Engineer: What is the target, and where does the binder sit?

Analyst: It is a bacterial serine O-acetyltransferase sequence, possibly a single domain. The site spans short strands and loops, including a lysine-rich C-terminal stretch. All structures and outcomes here are computed, not measured.

Engineer: The target sequence is: MGKNTVFSHKGLGVVIGHDTIIGDNCKILHNVTIGGRAGIRANPIIGDNVLIGAGAILLGDIIIGNNVKIGAGSVVVKDIPNNQVVVGNPAKPIKK

The starting antibody Fv is: VH: EVQLVQSGAEVKKPGESLRISCKGSGYIDDINIYEWVRQMPGKGLEWMGDILLTTSETNYSPSFQGHVTISADKSISTAYLQWSSLKASDTAMYYCARLDFINNELYSYWGQGTLVTVSS VL: DIVMTQTPLSLPVTPGEPASISCKSSQSLLDDDSGDDLLTWYLQKPGQSPQLLIYWESTRVSGVPDRFSGSGSGTDFTLKISRVEAEDVGVYYCQNNYSIPLTFGQGTKLEIK

Here is the predicted structure of the unmutated complex.
Amino acid sequence: MGKNTVFSHKGLGVVIGHDTIIGDNCKILHNVTIGGRAGIRANPIIGDNVLIGAGAILLGDIIIGNNVKIGAGSVVVKDIPNNQVVVGNPAKPIKK
Amino acid sequence: EVQLVQSGAEVKKPGESLRISCKGSGYIDDINIYEWVRQMPGKGLEWMGDILLTTSETNYSPSFQGHVTISADKSISTAYLQWSSLKASDTAMYYCARLDFINNELYSYWGQGTLVTVSS
Amino acid sequence: DIVMTQTPLSLPVTPGEPASISCKSSQSLLDDDSGDDLLTWYLQKPGQSPQLLIYWESTRVSGVPDRFSGSGSGTDFTLKISRVEAEDVGVYYCQNNYSIPLTFGQGTKLEIK
Repeated sequence: MGKNTVFSHKGLGVVIGHDTIIGDNCKILHNVTIGGRAGIRANPIIGDNVLIGAGAILLGDIIIGNNVKIGAGSVVVKDIPNNQVVVGNPAKPIKK
Repeated sequence: EVQLVQSGAEVKKPGESLRISCKGSGYIDDINIYEWVRQMPGKGLEWMGDILLTTSETNYSPSFQGHVTISADKSISTAYLQWSSLKASDTAMYYCARLDFINNELYSYWGQGTLVTVSS
Repeated sequence: DIVMTQTPLSLPVTPGEPASISCKSSQSLLDDDSGDDLLTWYLQKPGQSPQLLIYWESTRVSGVPDRFSGSGSGTDFTLKISRVEAEDVGVYYCQNNYSIPLTFGQGTKLEIK
């Protein structure tokens, strides 16, 4: 867990796999899931200054770049380059 | 229903300061990116910049960098656009906008606009 | 900065006829990772705030009639209205969502002749 990374609503409903790496200055909203599914391990790597919207799901061995914003309820199953705003299932950039 | 309500029309003189506001409604603990767009009289739309309410992180168009300040007060769901010294060329309609992603669909909300008139 | 060039700037149309608006960008708007073009279309009806019509180049916003369609890729984009109605009058803008500044085209004024 990086420096100054915070959980909104005291991490209510947040589930993070223990192989997850999260950088500095991130904000993770409630009901976010990061990692694998039950019985399946993953090693997600989250960069710095990432905002993860409420109910977002980040699955698999994915790399999230720096300064990424992930919209609420988005499903991220691919790497996201730096400086993107992504939304949807599957998550796709709406603007850069 | 999401509404963006902007502050009222302004009549100013060159050199004066001004702050206009855009107050949003609805759930705001998500990605709340508020954008500011200028429309000079009889002209097209110009992207000025944006702010993420949750972190106060800003982006500026180079054309407006250093001339305007974009800020927010998250506690009242409000974004601001501010000039420290207005020019006559700042006479325009100013819109704020927000994109929401709800139920796997994208929604765009725009304020009603704030008319700023700068003349001696 | 990405320059967005719209043609025509003025588009008089007979009701019930099709309309076509071109938008060209000075750089590709294609996001290689997603395969989507980051191009949006807006309509500003007279006296109103802009409204979003299309995002990701061809995806209509809910509630936008299917007579509106977006097409194109890379640097060349087109908005088509298959049968123009009176309520379609206004100024149409394309916008780059690929890189800051998120520039707009000059606008195309659609009017009934």

H: and L: mark its heavy and light chains, each numbered sequentially, and unprefixed residues are the target's. The reference is the best design so far, initially this one.

Take tryptophan in place of H:Tyr27, glutamine for H:Leu52, phenylalanine for H:Leu106 and serine for L:Asp36. The old residues respectively graze His30, pack on Leu51 and Lys69, touch Ile94, and salt-bridge Lys92. Is it true that predicted recognition suffers?

Analyst: No, it stays about steady, and the reference stands. H:Phe106 adds Val87, but H:Gln52 loses Leu51, the Lys92 bridge disappears, and L:Tyr55 leaves Ile94. Gains and losses may cancel.

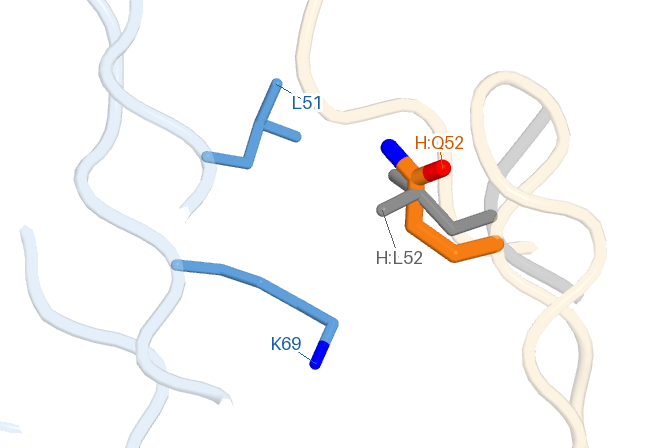
Glutamine in place of H:Leu52 beside Leu51 and Lys69, with old side chains gray, new ones orange and target residues blue. In every panel, a dashed line is a polar contact in that particular model; the text follows the consensus of the predictions, so the two can differ.

Engineer: Next come leucine in place of H:Asp30, which hydrogen-bonds to the Ala72 backbone, and methionine for H:Ile31, which packs on Leu51, Lys69, Ile70 and Gly71. Is this variant predicted to bind less well than the reference?

Analyst: No, comparable binding is predicted, so neither substitution is kept. H:Leu30 makes no steady contact, while H:Met31 trades Ile70 for Val85. The hydrogen bond appears dispensable here.

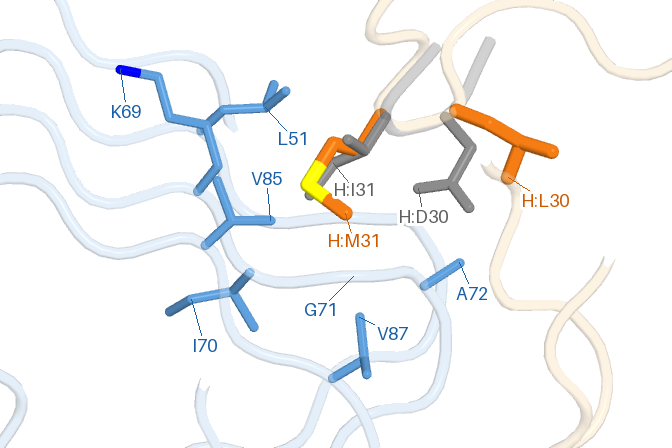
Methionine in place of H:Ile31 and leucine for H:Asp30, with Leu51, Lys69, Ala72 and Val85.

Engineer: Consider leucine in place of H:Glu35, tyrosine for H:Phe101, asparagine for L:Asp36 and aspartate for L:Leu38. The original acids pair with Lys95 and Lys92, the phenylalanine covers Val87 and Gly88, and the leucine touches Pro93 and Lys96. Does predicted binding match, exceed or fall short of the reference's?

Analyst: It falls far short, with no reliable placement on the target. Removing both salt bridges is a plausible cause, though no substitution is isolated.

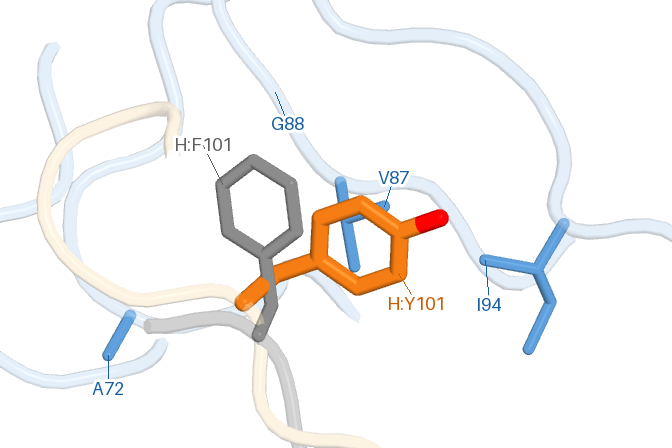
Tyrosine in place of H:Phe101, with Val87, Gly88 and Ile94.

Engineer: H:Asn104 brushes Gly88 and Asn89. L:Trp56 lies against Val87, Lys92, Pro93 and Ile94 and hydrogen-bonds to the Pro93 backbone. With histidine in place of H:Asn104 and phenylalanine for L:Trp56, would predicted binding get stronger?

Analyst: No, it would weaken greatly, and the docking becomes uncertain. Phenylalanine is smaller and lacks the indole NH donor, which could matter, but the histidine may contribute too.

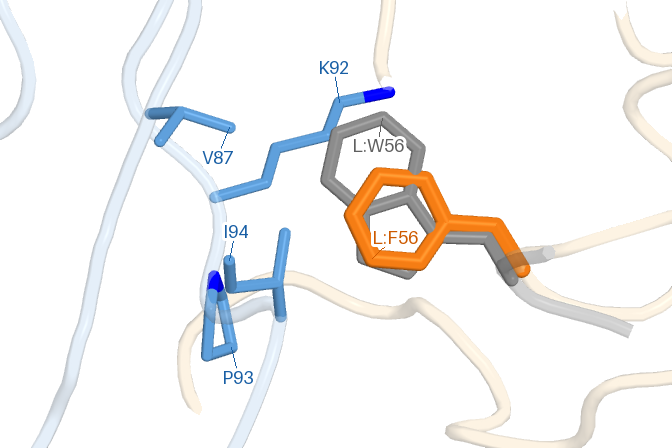
Phenylalanine in place of L:Trp56, with Val87, Lys92, Pro93 and Ile94.

Engineer: Now take asparagine in place of H:Asp29, alanine for H:Leu52, leucine for H:Phe101 and aspartate for L:Asn97. H:Asp29 hydrogen-bonds to His9, the next two cover Leu51 with Lys69 and Val87 with Gly88, and L:Asn97 packs on Lys95 and shares a backbone hydrogen bond with Lys96. Is predicted binding increased, decreased or unchanged?

Analyst: Sharply decreased, without a trustworthy pose. Shrinking two packing residues may leave gaps, though the polar substitutions cannot be excluded.

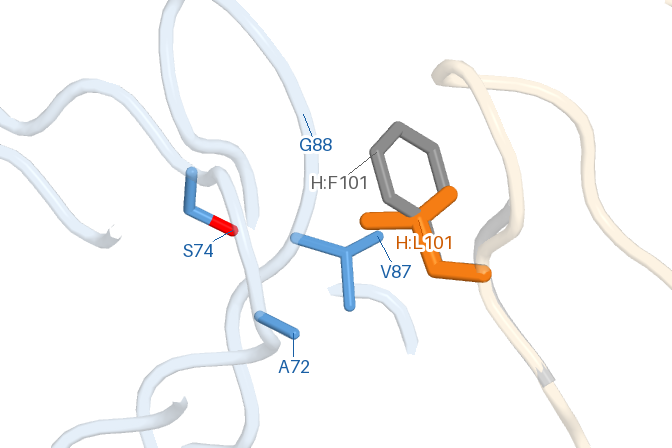
Leucine in place of H:Phe101, overlaid on the reference pose, with Val87 and Gly88.

Engineer: Another variant has methionine in place of H:Asp30, phenylalanine for both H:Ile31 and H:Asn104, and asparagine for L:Leu38. The old heavy-chain residues meet Ala72, the patch around Ile70, and the edge of Gly88, while the leucine meets Pro93 and Lys96. Does the modelled association weaken or strengthen?

Analyst: It weakens severely, and no convincing complex emerges. The rings might crowd the interface, or asparagine might suit Pro93 poorly.

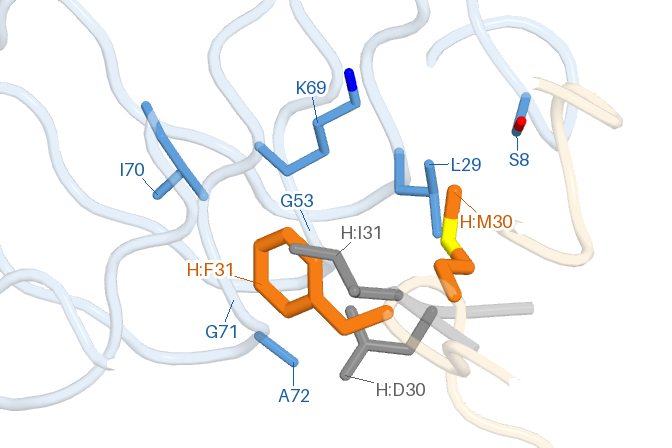
Phenylalanine in place of H:Ile31 and methionine for H:Asp30, overlaid on the reference pose, with Lys69, Ile70, Gly71 and Ala72.

Engineer: Tryptophan in place of H:Phe101, the residue on Val87 and Gly88, would impair predicted recognition. True?

Analyst: Not true; it improves, and this becomes the reference. Tryptophan keeps both contacts and reaches Gly71, although H:Ile31 loses Lys69. Glycines leave backbone exposed, which a broader ring probably covers better.

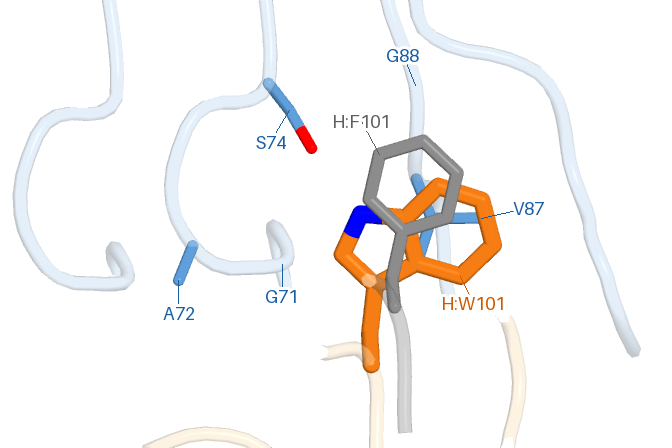
Tryptophan in place of H:Phe101, with Gly71, Val87 and Gly88.

Engineer: Next are glutamate in place of H:Asp29, isoleucine for H:Asp50, phenylalanine for L:Tyr55 and glycine for L:Asn97. H:Asp29 now has no steady partner, H:Asp50 salt-bridges Lys95, L:Tyr55 touches Ile94, and L:Asn97 holds Lys95 and Lys96. Is this variant expected to bind less well than the reference?

Analyst: Yes, much weaker binding is predicted, with no dependable pose. Lys95 stands to lose both a countercharge and a packing partner, which may explain it.

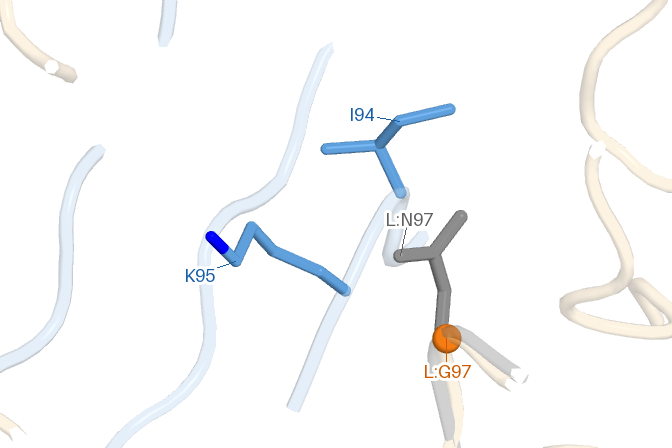
Glycine in place of L:Asn97, overlaid on the reference pose, with Ile94 and Lys95.

Engineer: What about glutamine alone in place of L:Trp56, which spans Val87 and Lys92 through Ile94? Is predicted binding retained, exceeded or reduced?

Analyst: Reduced, so tryptophan stays. Glutamine preserves the Pro93 backbone hydrogen bond and the Ile94 contact, but stops packing on Val87, Lys92 and Pro93. H:Leu106 also loses Ile94. The hydrogen bond apparently cannot make up for the ring's broad surface.

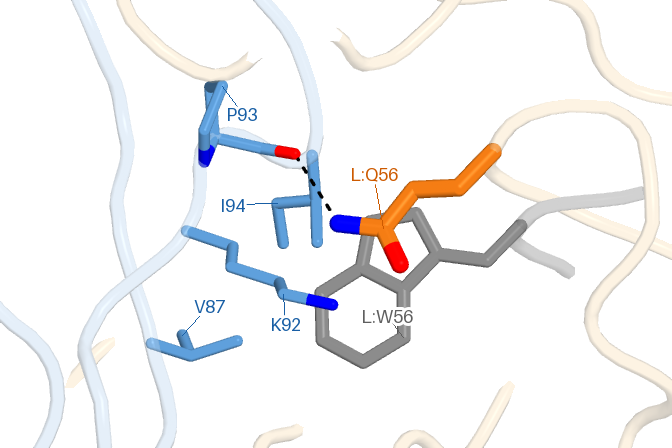
Glutamine in place of L:Trp56, with Val87, Lys92, Pro93 and Ile94.

Engineer: H:Leu99 only grazes Lys95, and L:Ile100 only grazes Lys96. With arginine in place of H:Leu99 and valine for L:Ile100, would predicted binding strengthen?

Analyst: No, it would drop steeply, leaving the pose unresolved. A long positive side chain beside Lys95 is the likelier problem, though valine is not tested separately.

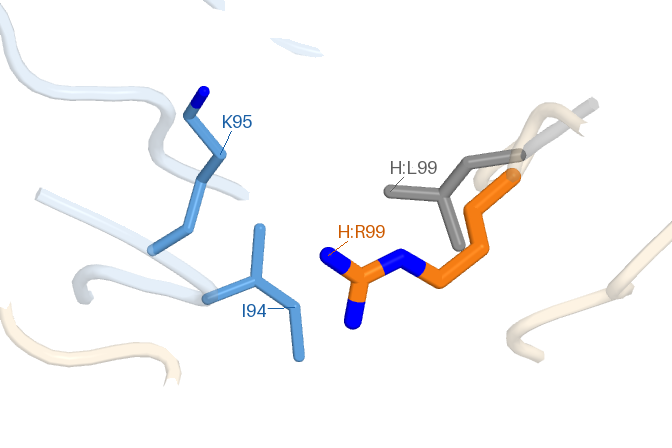
Arginine in place of H:Leu99, with Ile94 and Lys95.

Engineer: Take histidine in place of both H:Tyr27 and L:Tyr55, proline for L:Leu38 and glutamine for L:Asn97. H:Tyr27 has no steady contact, while the light-chain residues line Pro93 through Lys96. How would you classify predicted binding?

Analyst: Greatly decreased, with no credible docking. Proline may distort its loop, and the other light-chain substitutions may disturb the same stretch of interface.

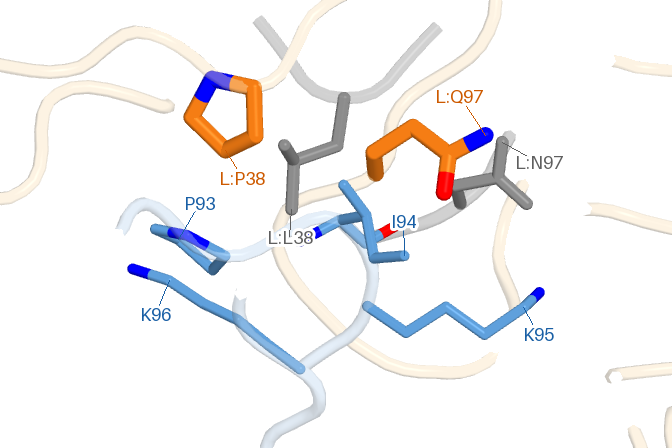
Glutamine in place of L:Asn97 and proline for L:Leu38, with Pro93, Ile94, Lys95 and Lys96.

Engineer: Now leucine goes in place of both H:Ile31, currently on Gly71 and Val85, and H:Thr55, which lacks a steady contact. Does that weaken or strengthen the predicted association?

Analyst: It strengthens it greatly, and both enter the reference. H:Leu31 keeps those partners and adds Lys69, while H:Leu55 reaches Asn49 and Leu51. Wider nonpolar packing probably helps, but the credit cannot be divided.

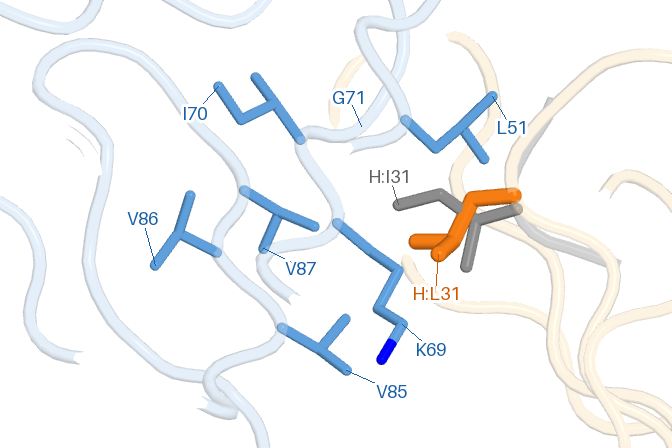
Leucine in place of H:Ile31, with Lys69, Gly71 and Val85.

Engineer: H:Thr54 rests on Lys27, and L:Ile100 brushes Lys96. Aspartate in place of H:Thr54 with glutamine for L:Ile100 would impair predicted recognition. True?

Analyst: Not true; it improves, and both carry forward. H:Asp54 adds a salt bridge to Lys27, L:Gln100 still only brushes Lys96, and L:Leu102 gains contact with Lys95. The charge pair is an attractive explanation, though it is not isolated.

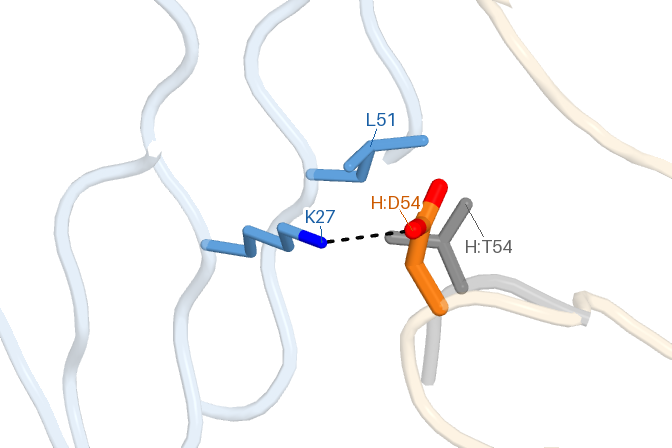
Aspartate in place of H:Thr54, with Lys27 and Leu51.

Engineer: Would predicted binding be weaker with histidine alone in place of L:Leu38, which packs on Pro93 and Lys96?

Analyst: Yes, far weaker binding is predicted, so leucine remains. Histidine keeps Pro93 but exchanges Lys96 for Ile94. Elsewhere H:Asp54 gains Leu51 as H:Leu52 loses it, L:Asp31 leaves Pro93, and the bridge from H:Glu57 to Lys69 breaks. A rigid polar ring seems to fit poorly and shift the whole interface.

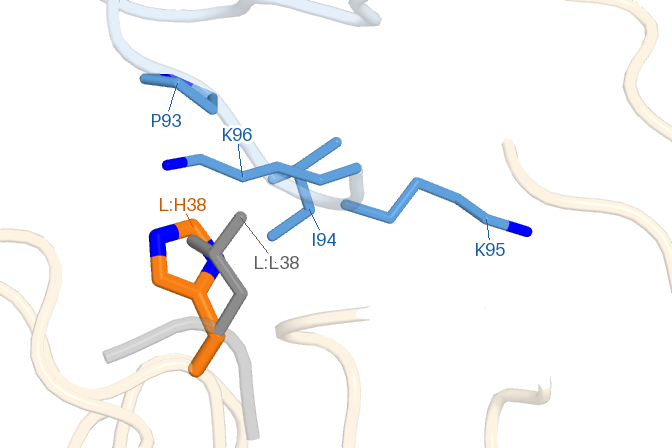
Histidine in place of L:Leu38, with Pro93, Ile94, Lys95 and Lys96.

Engineer: Consider glycine in place of H:Asp30, aspartate for both H:Leu52 and H:Glu57, and glutamate for H:Ser108. In order, the old residues hydrogen-bond to Ala72, pack on Leu51 and Lys69, salt-bridge Lys69, and make no steady contact. Does predicted binding match, exceed or fall short of the reference's?

Analyst: It exceeds it, and all are kept. H:Asp52 touches Lys69 and H:Asp57 retains the bridge, while H:Gly30 only skims the target and H:Glu108 has no steady partner. H:Asp29 gains a backbone hydrogen bond with Ala54, H:Ile33 reaches Lys69, and H:Leu55 adds Val50. Glycine may let its loop settle, and extra acid may suit Lys69, but neither is tested alone.

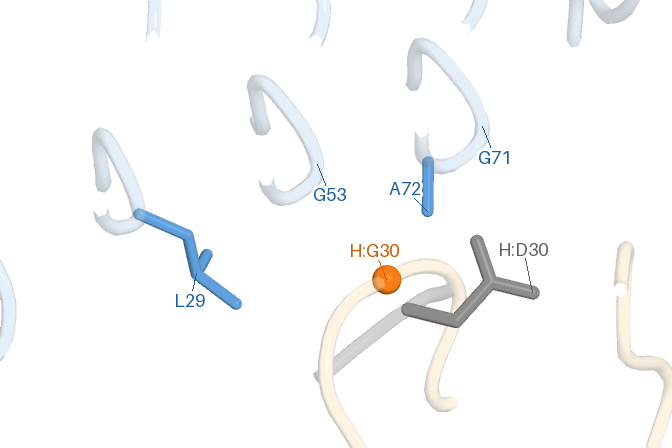
Glycine in place of H:Asp30, with Leu29, Gly53 and Ala72.

Engineer: Which design is best overall?

Analyst: That last variant, predicted to bind far better than the start, with a confidently modelled interface. Its sequence is: VH: EVQLVQSGAEVKKPGESLRISCKGSGYIDGLNIYEWVRQMPGKGLEWMGDIDLDLSDTNYSPSFQGHVTISADKSISTAYLQWSSLKASDTAMYYCARLDWINNELYEYWGQGTLVTVSS VL: DIVMTQTPLSLPVTPGEPASISCKSSQSLLDDDSGDDLLTWYLQKPGQSPQLLIYWESTRVSGVPDRFSGSGSGTDFTLKISRVEAEDVGVYYCQNNYSQPLTFGQGTKLEIK

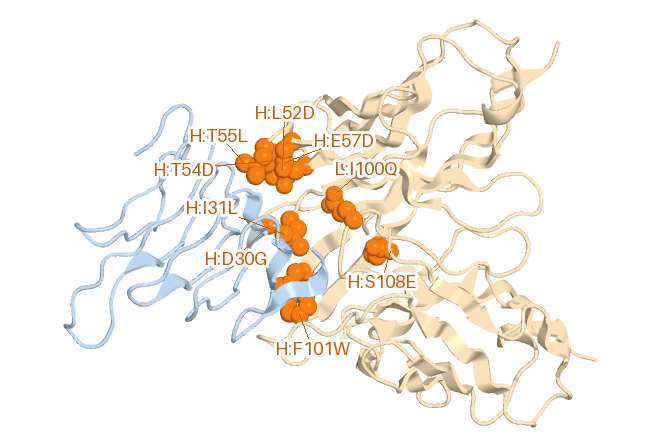
The final complex, with the target pale blue, the binder pale orange and side chains that differ from the start as orange spheres.

Engineer: What does this target want from a binder?

Analyst: The predictions favor nonpolar packing bordered by acids. The clearest preferences are tryptophan at H:101 over Val87 and Gly88, L:Trp56 across Val87 and Lys92 to Ile94, and L:Leu38 against Pro93 and Lys96. Together, H:Leu31 and H:Leu55 cover the area around Val85 and Leu51, and L:Asn97 supplies a backbone hydrogen bond to Lys96.

Acids meet the lysines: H:Asp54 at Lys27, H:Asp57 at Lys69, H:Glu35 at Lys95, L:Asp36 at Lys92 and L:Asp31 at Lys96. The models argue against shrinking L:Trp56 or putting histidine at L:38. Less certainly, since the evidence comes from combined substitutions, they disfavor removing acids near Lys95 or placing a positive charge beside it.